# Mutating a nanobody against ribonuclease T2

The starting design is a nanobody (VHH) modelled against ribonuclease T2 from Sphingomonadaceae, which it contacts mainly through its CDR1 and CDR3 loops.

Target sequence, possibly a single domain: MVPIDGYILALSWSPQHCARARNPDRFQCENNRFGFILHGLWPQGRNGSWPQYCRPAAPLSAAVLRSNLCATPSANLMQHEWAKHGTCMARKPEAYFDQARAAYGRLRFPDTLALARRDGLTVGSLTAAMVSANGRALSARSIKIRTTRDGWLEEVQICLDRRQRFAVCGADDRPAPSPTRAIRIRL

Starting nanobody: QVQLVESGGGLVQAGGSLRLSCTASGYFIYFFAPAWYRQAPGKERELVAAISTDGSTKYADSVKGRFTISRDNTKNTVSLQMDSLKPEDTAVYYCNAIDGEFGGEPTSTFWGQGTQVTVSS

Here is the predicted structure of the unmutated complex.
């Protein structure tokens, strides 16, 4: 196990994913209407290193899949997140997904439908709405907004410390969009 | 630590067939965009076949109609069926894959060590 200095909690905006996926998951995209889903919990190492694929990974059991499907509505995504990220922070899939779901469950989300209908929505105003929904425990410095090249919301990423509490995001070789950047939310 | 492992190579006479297979040894991972490459002595590595997440395929012109790429997500395998083999197909064949198109994270690229295919005239 490599030393872990923190985590990223990744939250995918499902309508945007489903609009762009080449082979969208039927449960996620056709049979259900999800909003922010749990993409994954990603351990981060020292100096921005990103441990990945730390141990062999067996297929996830049906029990693990069933227990997590409401948070992460894709079996393929769950398997990928365990193999790439979970094996670097937990001995068993159950422990990984329990931690990921716990972190996901502590978040509150703003009224995303109302935000999607606002004129002039920006990265900064979406960030502020996230902060407001979670009280002063979450700061703007703990939030990264990911968009498509043409400005559609893809993901919200929350930076966490070693104890999985909200933390200031560290250095990242992917620049964050300006707070003034216009953003759209697909419904 | 993910290692792709190719199998199914060997010596075959022209006109014959071989089926290559590729797995991620010890890892059950969903692969995006798996592909087969080949490298003949003294030449650069070239794409032979690729299959995307939506099932669409791409082939080098030199192998169209003779080679078929397929994948079986339940067995976590990628295969290359090679029919009507020619001496020009002699090369080391490499499996290649990336680990996702899930967004928000960098992808990882994986290569196998290669399997020799030799087609005698």
């Amino acid at each position: 196990m490599v030393p872990i200095d923190g985590y990223i909690l990744a939250l995918s905006w499902s309508p945007q994913h489903c609009a762009r996926a080449r082979n969208p998951d039927r449960f996620q995209c056709e049979n259900n209407r999800f909003g922010f889903i749990l993409h994954g919990l990603w351990p981060q190492g020292r100096n921005g290193s990103w441990p990945q694929y730390c141990r062999p990974a067996a297929p996830l059991s049906a029990a693990v899949l069933r227990s997590n499907l409401c948070a992460t509505p894709s079996a393929n995504l769950m398997q990928h997140e365990w193999a790439k990220h979970g094996t670097c922070m937990a001995r068993k899939p159950e422990a990984y997904f329990d931690q990921a779901r716990a972190a996901y469950g502590r978040l509150r989300f703003p009224d995303t439908l109302a935000l999607a209908r606002r004129d002039g929505l920006t990265v900064g105003s979406l960030t502020a709405a996230m902060v407001s929904a979670n009280g002063r425990a979450l700061s703007a410095r703990s939030i990264k907004i990911r968009t498509t090249r043409d400005g559609w919301l893809e993901e919200v990423q929350i930076c966490l410390d070693r104890r999985q509490r909200f933390a200031v995001c560290g250095a990242d070789d992917r620049p964050a969009p300006s707070p003034t950047r216009a953003i759209r939310i697909r419904l | 630590q993910v290692q792709l492992v190719e199998s199914g190579g060997g010596l075959v006479q022209a006109g014959g067939s071989l089926r290559l297979s590729c797995t991620a040894s010890g890892y059950f991972i969903y692969f995006f965009a798996p592909a087969w490459y080949r490298q003949a002595p003294g030449k650069e590595r070239e794409l032979v076949a690729a299959i995307s997440t939506d099932g669409s395929t791409k082939y080098a012109d030199s192998v169209k109609g003779r080679f078929t790429i397929s994948r079986d997500n339940t067995k976590n395998t990628v295969s290359l069926q090679m029919d009507s083999l020619k001496p020009e197909d002699t090369a080391v064949y490499y499996c290649n894959a990336i680990d996702g198109e899930f967004g928000g994270e960098p992808t990882s690229t994986f290569w196998g060590q290669g399997t020799q295919v030799t087609v005698s005239s």

Numbering runs sequentially along each chain, without an antibody scheme. CDR1 lies against target Tyr53, Pro59, Asn76 and Gln79, while CDR2 touches target Arg22. In CDR3, Asp99 and Glu105 both form salt bridges with target Lys84.

The structures and effects on binding described here are a model's presumably reasonable guesses, and none has been measured. Each step mutates the parent, meaning the best design so far, and mutated residues always belong to the nanobody.

## Step 1: Tyr27→Arg, Asp99→Ser, Phe102→Val

Tyr27 and Asp99 hydrogen-bond to target Tyr53, Asp99 pairs with target Lys84, and Phe102 rests on target Leu77 and His80. What does replacing all three do?

Prediction: The variant ranks far worse and cannot be placed reliably. Removing two rings and an acid together may take away too much of the interface.

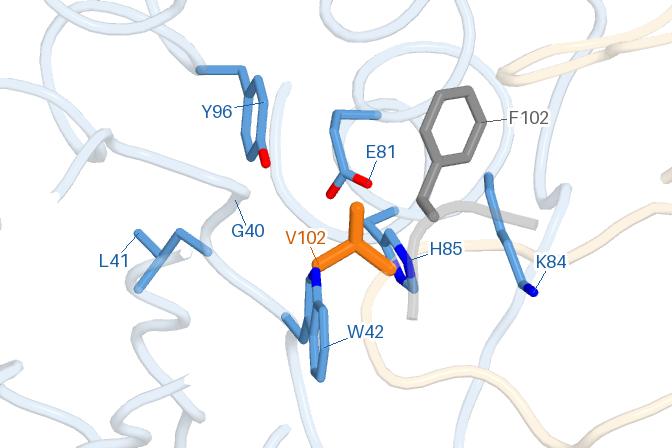
Phe102→Val overlaid on the parent's pose near target Trp42, Lys84 and His85, with the old side chain gray, the new one orange and target residues blue. Dashes in these pictures mark polar contacts in a single prediction; a bond that most other predictions lack is treated as absent in the text.

## Step 2: Ile29→Ser, Tyr30→Ile, Asp54→Pro

These residues touch target Tyr53, Asn76 and Arg22, respectively. How do their replacements fare?

Prediction: They rank worse. All three contacts fade, and binder Tyr27 loses its hold on target Tyr53, suggesting that CDR1 sits less snugly.

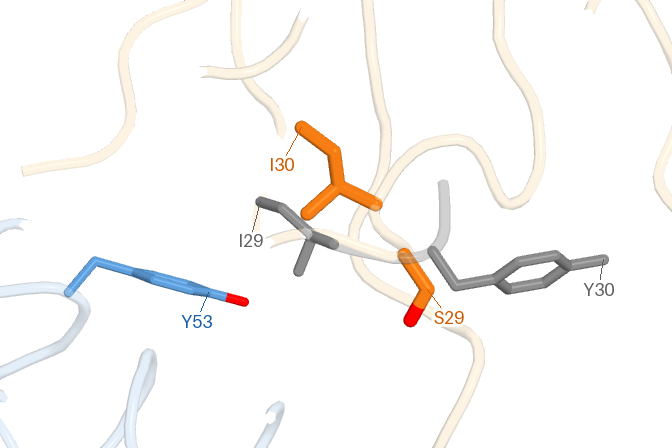
Tyr30→Ile and Ile29→Ser near target Tyr53, with the parent overlaid on the new pose.

## Step 3: Tyr27→Phe, Tyr30→Phe

Tyr27 hydrogen-bonds to the backbone of target Tyr53, and Tyr30 meets target Asn76. What follows from removing both hydroxyls?

Prediction: This design ranks better and becomes the parent. Phe27 stays against target Tyr53 without the hydrogen bond, while Phe30 only grazes Asn76. Binder Val2 gains contact with target Arg55 and Pro56, so improved packing may outweigh several lost hydrogen bonds.

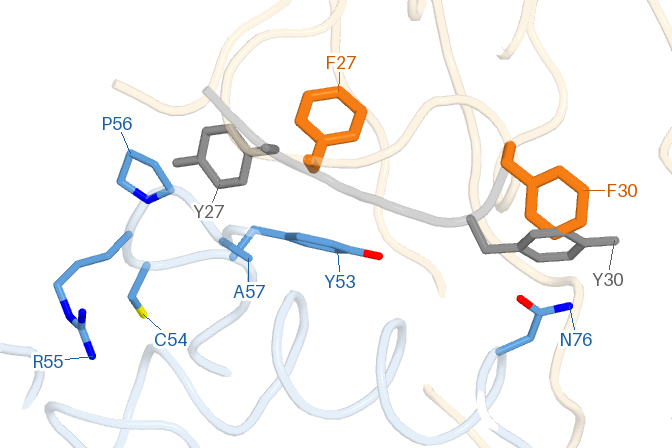
Tyr27→Phe and Tyr30→Phe with target Tyr53, Arg55, Pro56 and Asn76.

## Step 4: Phe32→Ile, Asp99→Glu, Thr107→Lys

Phe32 leans on target Tyr53, Asp99 links target Tyr53 and Lys84, and Thr107 brushes target Gln52 and Lys84. Where does this variant land?

Prediction: It ranks far worse, with no trustworthy pose. The longer acid might fit poorly, or the new lysine might repel target Lys84.

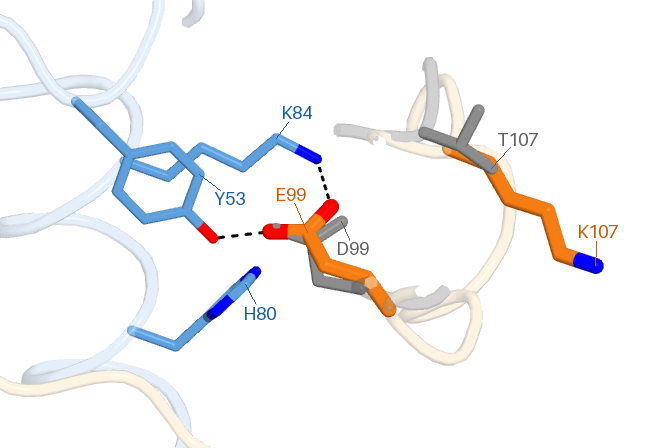
Asp99→Glu and Thr107→Lys with target Tyr53, His80 and Lys84.

## Step 5: Gly100→Arg, Pro106→Arg, Ser108→Ala

Gly100 has no stable contact, Pro106 lies against target Trp42 and Trp50, and Ser108 hydrogen-bonds to target Gln52. How are two arginines and an alanine received?

Prediction: The design ranks better, and all three mutations carry forward. Arg106 keeps contact with target Trp50 and adds a salt bridge to target Asp173, a plausible but unisolated source of the gain. Ala108 touches target Tyr53, and Arg100 finds no steady partner.

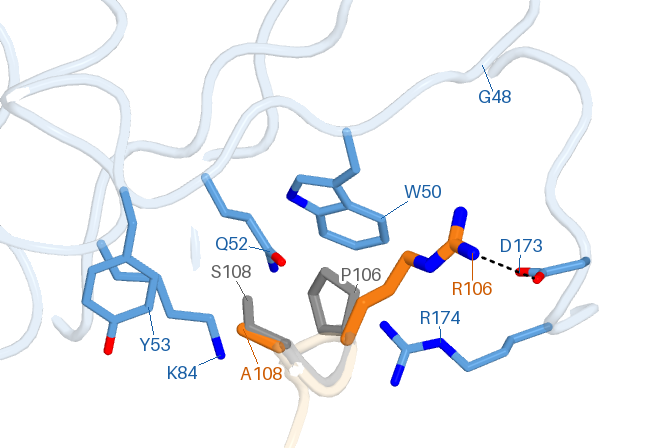
Pro106→Arg and Ser108→Ala with target Trp50, Gln52, Tyr53 and Asp173.

## Step 6: Phe27→Ile, Phe31→Tyr

Phe27 contacts target Tyr53, while Phe31 covers target Asn76, Gln79 and His80. What happens when one loses its ring and the other gains a hydroxyl?

Prediction: The pair ranks far worse. Both keep their partners, but binder Val2 loses its packing and binder Gly26 its backbone bond to target Ala57. That edge of the interface may have loosened.

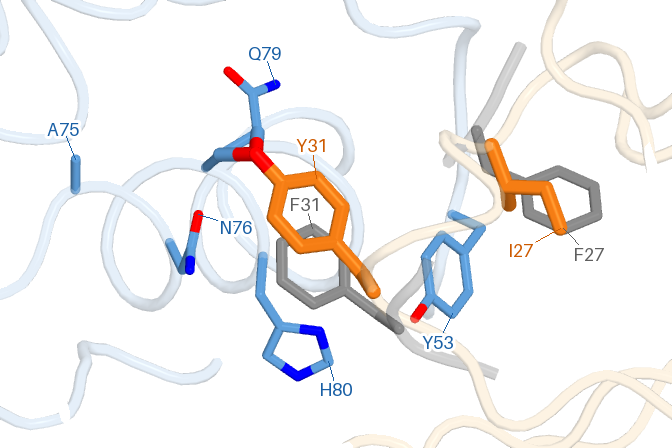
Phe27→Ile and Phe31→Tyr with target Tyr53, Asn76, Gln79 and His80.

## Step 7: Phe31→Leu, Phe32→Leu, Asp54→Tyr

Phe31 sits on the target helix bearing His80, Phe32 meets target Tyr53, and Asp54 grazes target Arg22. How does this redistribution of rings rank?

Prediction: Worse than the parent. Tyr54 hydrogen-bonds to target Arg22 and Leu31 keeps the helix contacts, but Leu32 scarcely reaches target Tyr53. Leucine may cover these surfaces less fully.

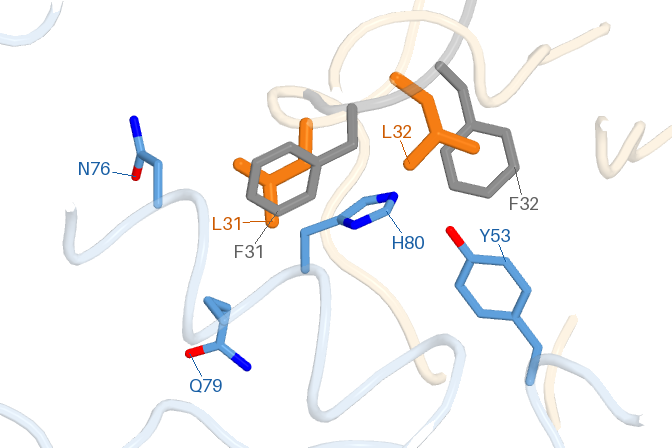
Phe31→Leu and Phe32→Leu with target Tyr53, Asn76, Gln79 and His80.

## Step 8: Phe31→Tyr, Arg106→Leu

Phe31 lies on that same helix, and Arg106 reaches target Trp50 and Asp173. What comes of adding a hydroxyl and removing a charge?

Prediction: The result ranks worse. Leu106 contacts target Trp42 and Trp50 but cannot form the salt bridge, while Tyr31 trades target Gln79 for Leu77. Either change could be responsible.

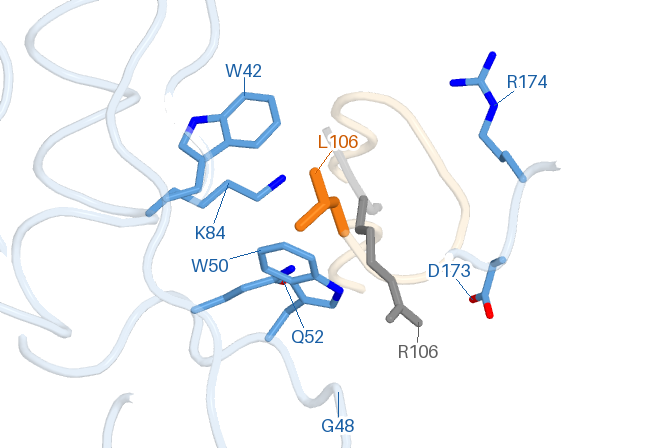
Arg106→Leu with target Trp42, Trp50 and Asp173.

## Step 9: Gly103→Leu, Gly104→Met

Gly103 skims target His39 and Glu155, and the Gly104 backbone hydrogen-bonds to target Gln157 and Arg174. Do side chains here matter?

Prediction: The ranking is about the same, so the parent stays. Leu103 reaches target Arg20, and Met104 meets target Arg146, Glu154 and Glu155. Losing the bond to target Gln157 may offset this added packing.

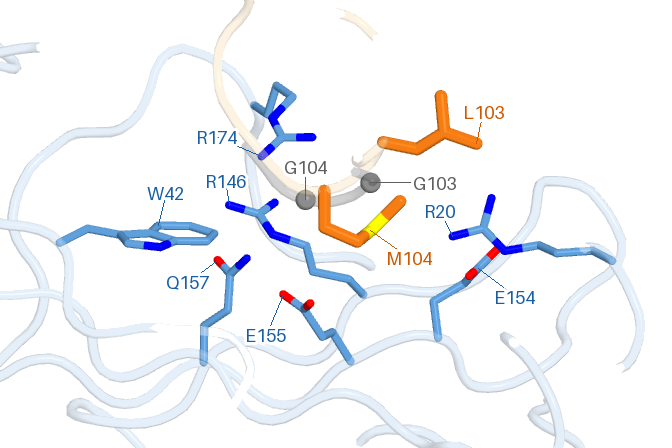
Gly103→Leu and Gly104→Met with target Arg20, Arg146, Glu155 and Arg174.

## Step 10: Phe31→Glu, Thr53→Leu, Glu101→Lys

Phe31 covers the target helix, Thr53 hydrogen-bonds to target Arg22, and Glu101 has no steady partner. What do these changes in charge and polarity bring?

Prediction: A far worse ranking. Glu31 hardly meets the helix, Leu53 loses target Arg22, and Lys101 sits near target Arg174. Lost packing and charge repulsion probably both contribute.

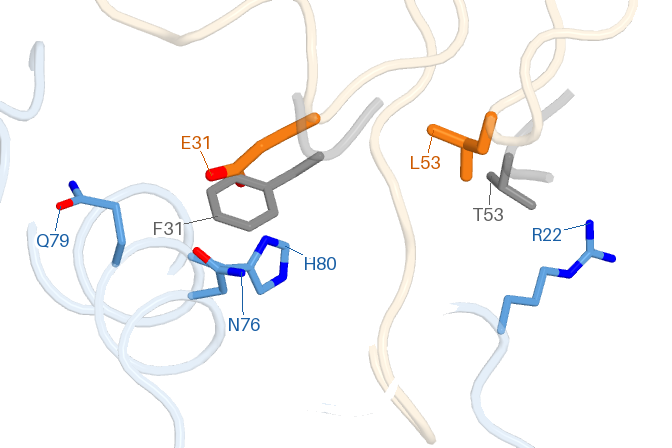
Phe31→Glu and Thr53→Leu with target Arg22, Asn76, Gln79 and His80.

## Step 11: Phe31→Tyr, Gly55→Ala

Phe31 touches target Asn76, Gln79 and His80, whereas Gly55 makes no lasting contact. What do two small additions do?

Prediction: The variant ranks worse. Ala55 remains uninvolved, Tyr31 exchanges target Gln79 for Leu77, and binder Phe102 leaves target His80. The hydroxyl seems the likelier cause, although alanine could strain CDR2.

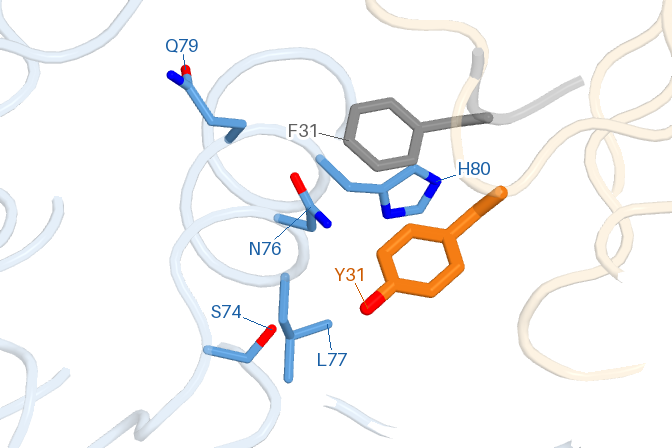
Phe31→Tyr with target Asn76, Leu77, Gln79 and His80.

## Step 12: Phe28→Ile, Phe31→Leu

Phe28 spans target Ala57, Ala58, Pro59 and Gln79, the last shared with Phe31. How do aliphatic replacements compare?

Prediction: They rank worse. Leu31 keeps its partners, but Ile28 retains only target Gln79, and binder Phe27 loses target Tyr53. The smaller isoleucine appears unable to span this patch.

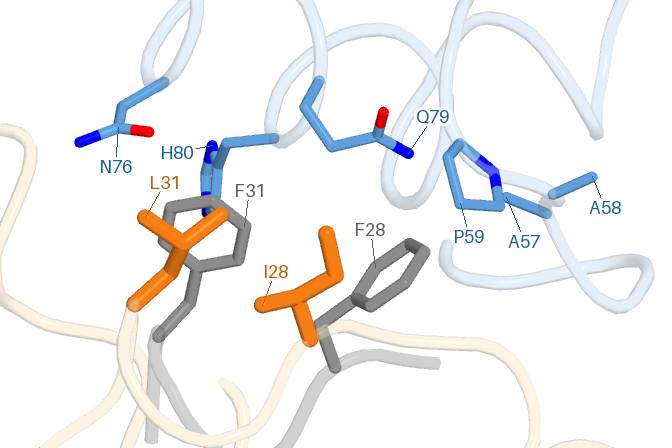
Phe28→Ile and Phe31→Leu with target Ala57, Pro59, Gln79 and His80.

## Step 13: Pro34→Leu, Thr53→Ser, Gly103→Leu

Pro34 has no stable target contact, Thr53 hydrogen-bonds to target Arg22, and Gly103 brushes target His39 and Glu155. What is the combined effect?

Prediction: The design ranks better and becomes the parent. The Leu103 backbone hydrogen-bonds to target Arg174, Ser53 only grazes target Arg22 and Asn23, and Leu34 stays out of contact. Binder Phe30 gains target Asn23 and Asn76, but other contacts disappear, so the interface offers no clear explanation.

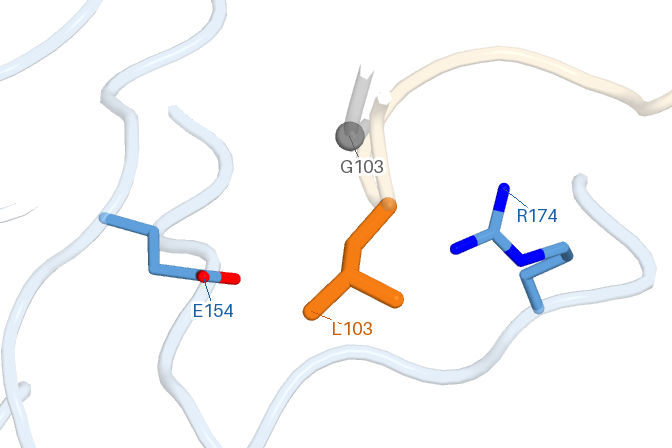
Gly103→Leu with target Glu154 and Arg174.

## Step 14: Phe31→Tyr, Asp54→Tyr, Phe110→Tyr

Phe31 now touches target Asn76, Leu77 and His80, Asp54 forms a salt bridge with target Arg22, and Phe110 meets target Tyr53. How do three tyrosines fare?

Prediction: Together they rank worse. All keep their packing, and Tyr31 adds a hydrogen bond to the backbone of target Leu77. The lost salt bridge may contribute, as may Tyr31, given its earlier showings.

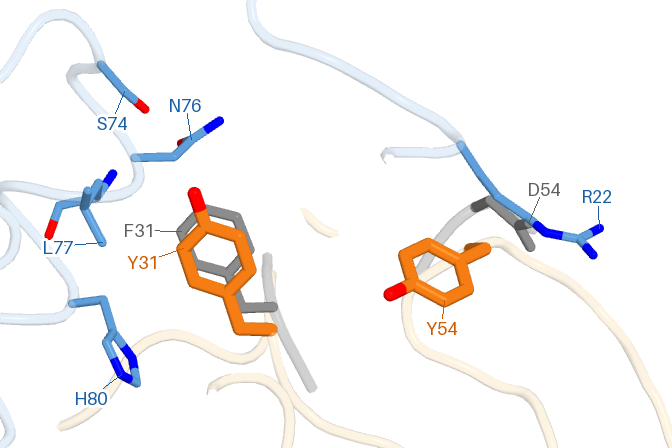
Phe31→Tyr and Asp54→Tyr with target Arg22, Asn76, Leu77 and His80.

## Step 15: Phe27→Thr, Phe31→Leu

Phe27 rests on target Tyr53, and Phe31 on the target helix. What happens without these rings?

Prediction: The design ranks far worse. Thr27 still touches target Tyr53, but Leu31 keeps only target His80, and binder Val2 loses target Arg55 and Pro56. As step 6 also suggests, Phe27 may help seat its neighbors.

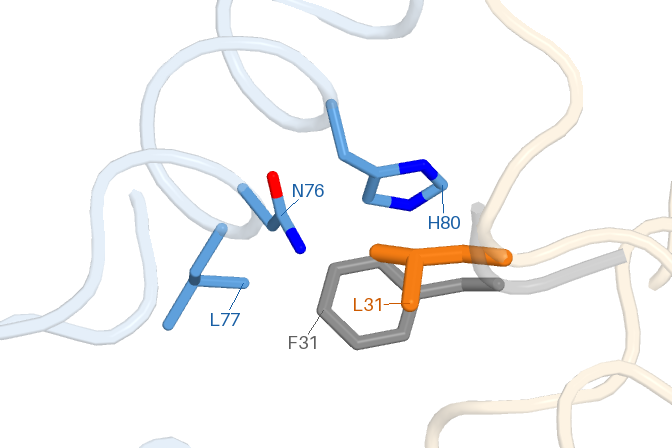
Phe31→Leu with target Asn76, Leu77 and His80.

## The resulting design

The best design comes from step 13 and ranks far better than the start, with a confidently predicted interface. It carries Tyr27→Phe, Tyr30→Phe, Pro34→Leu, Thr53→Ser, Gly100→Arg, Gly103→Leu, Pro106→Arg and Ser108→Ala.

Final sequence: QVQLVESGGGLVQAGGSLRLSCTASGFFIFFFALAWYRQAPGKERELVAAISSDGSTKYADSVKGRFTISRDNTKNTVSLQMDSLKPEDTAVYYCNAIDREFLGERTATFWGQGTQVTVSS

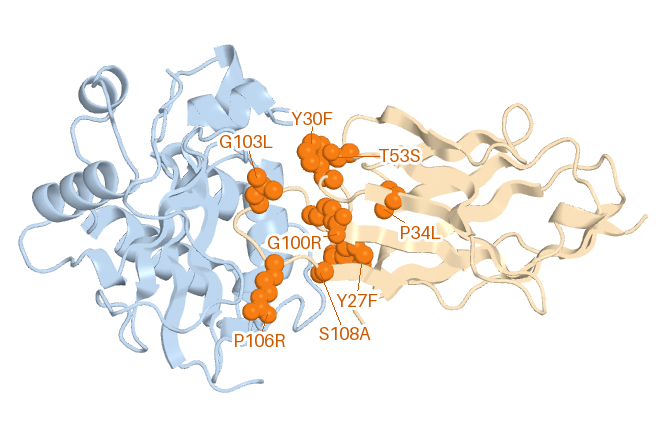
The final complex, with the target pale blue, the nanobody pale orange and side chains that differ from the start as orange spheres.

## What this target wants

No mutation is tested alone, so preferences at single positions are inferences. In CDR1, the predictions favor phenylalanines: Phe27 and Phe32 against target Tyr53, Phe28 across target Ala57 to Pro59, and Phe30 and Phe31 by target Asn76.

In CDR3, they favor keeping the short acid Asp99 beside target Lys84 and the ring of Phe102 on target Leu77 and His80. Position 106 appears to suit a long, positive side chain reaching past target Trp50 to Asp173. Binder Glu105, never varied, also pairs with target Lys84, and in CDR2 Asp54 complements target Arg22.

The predictions argue against shrinking the CDR1 rings, giving up these salt bridges, or placing lysine at binder position 101 near target Arg174. Most consistently, they favor keeping binder Phe31, since every variant with tyrosine, leucine or glutamate there ranks below its parent.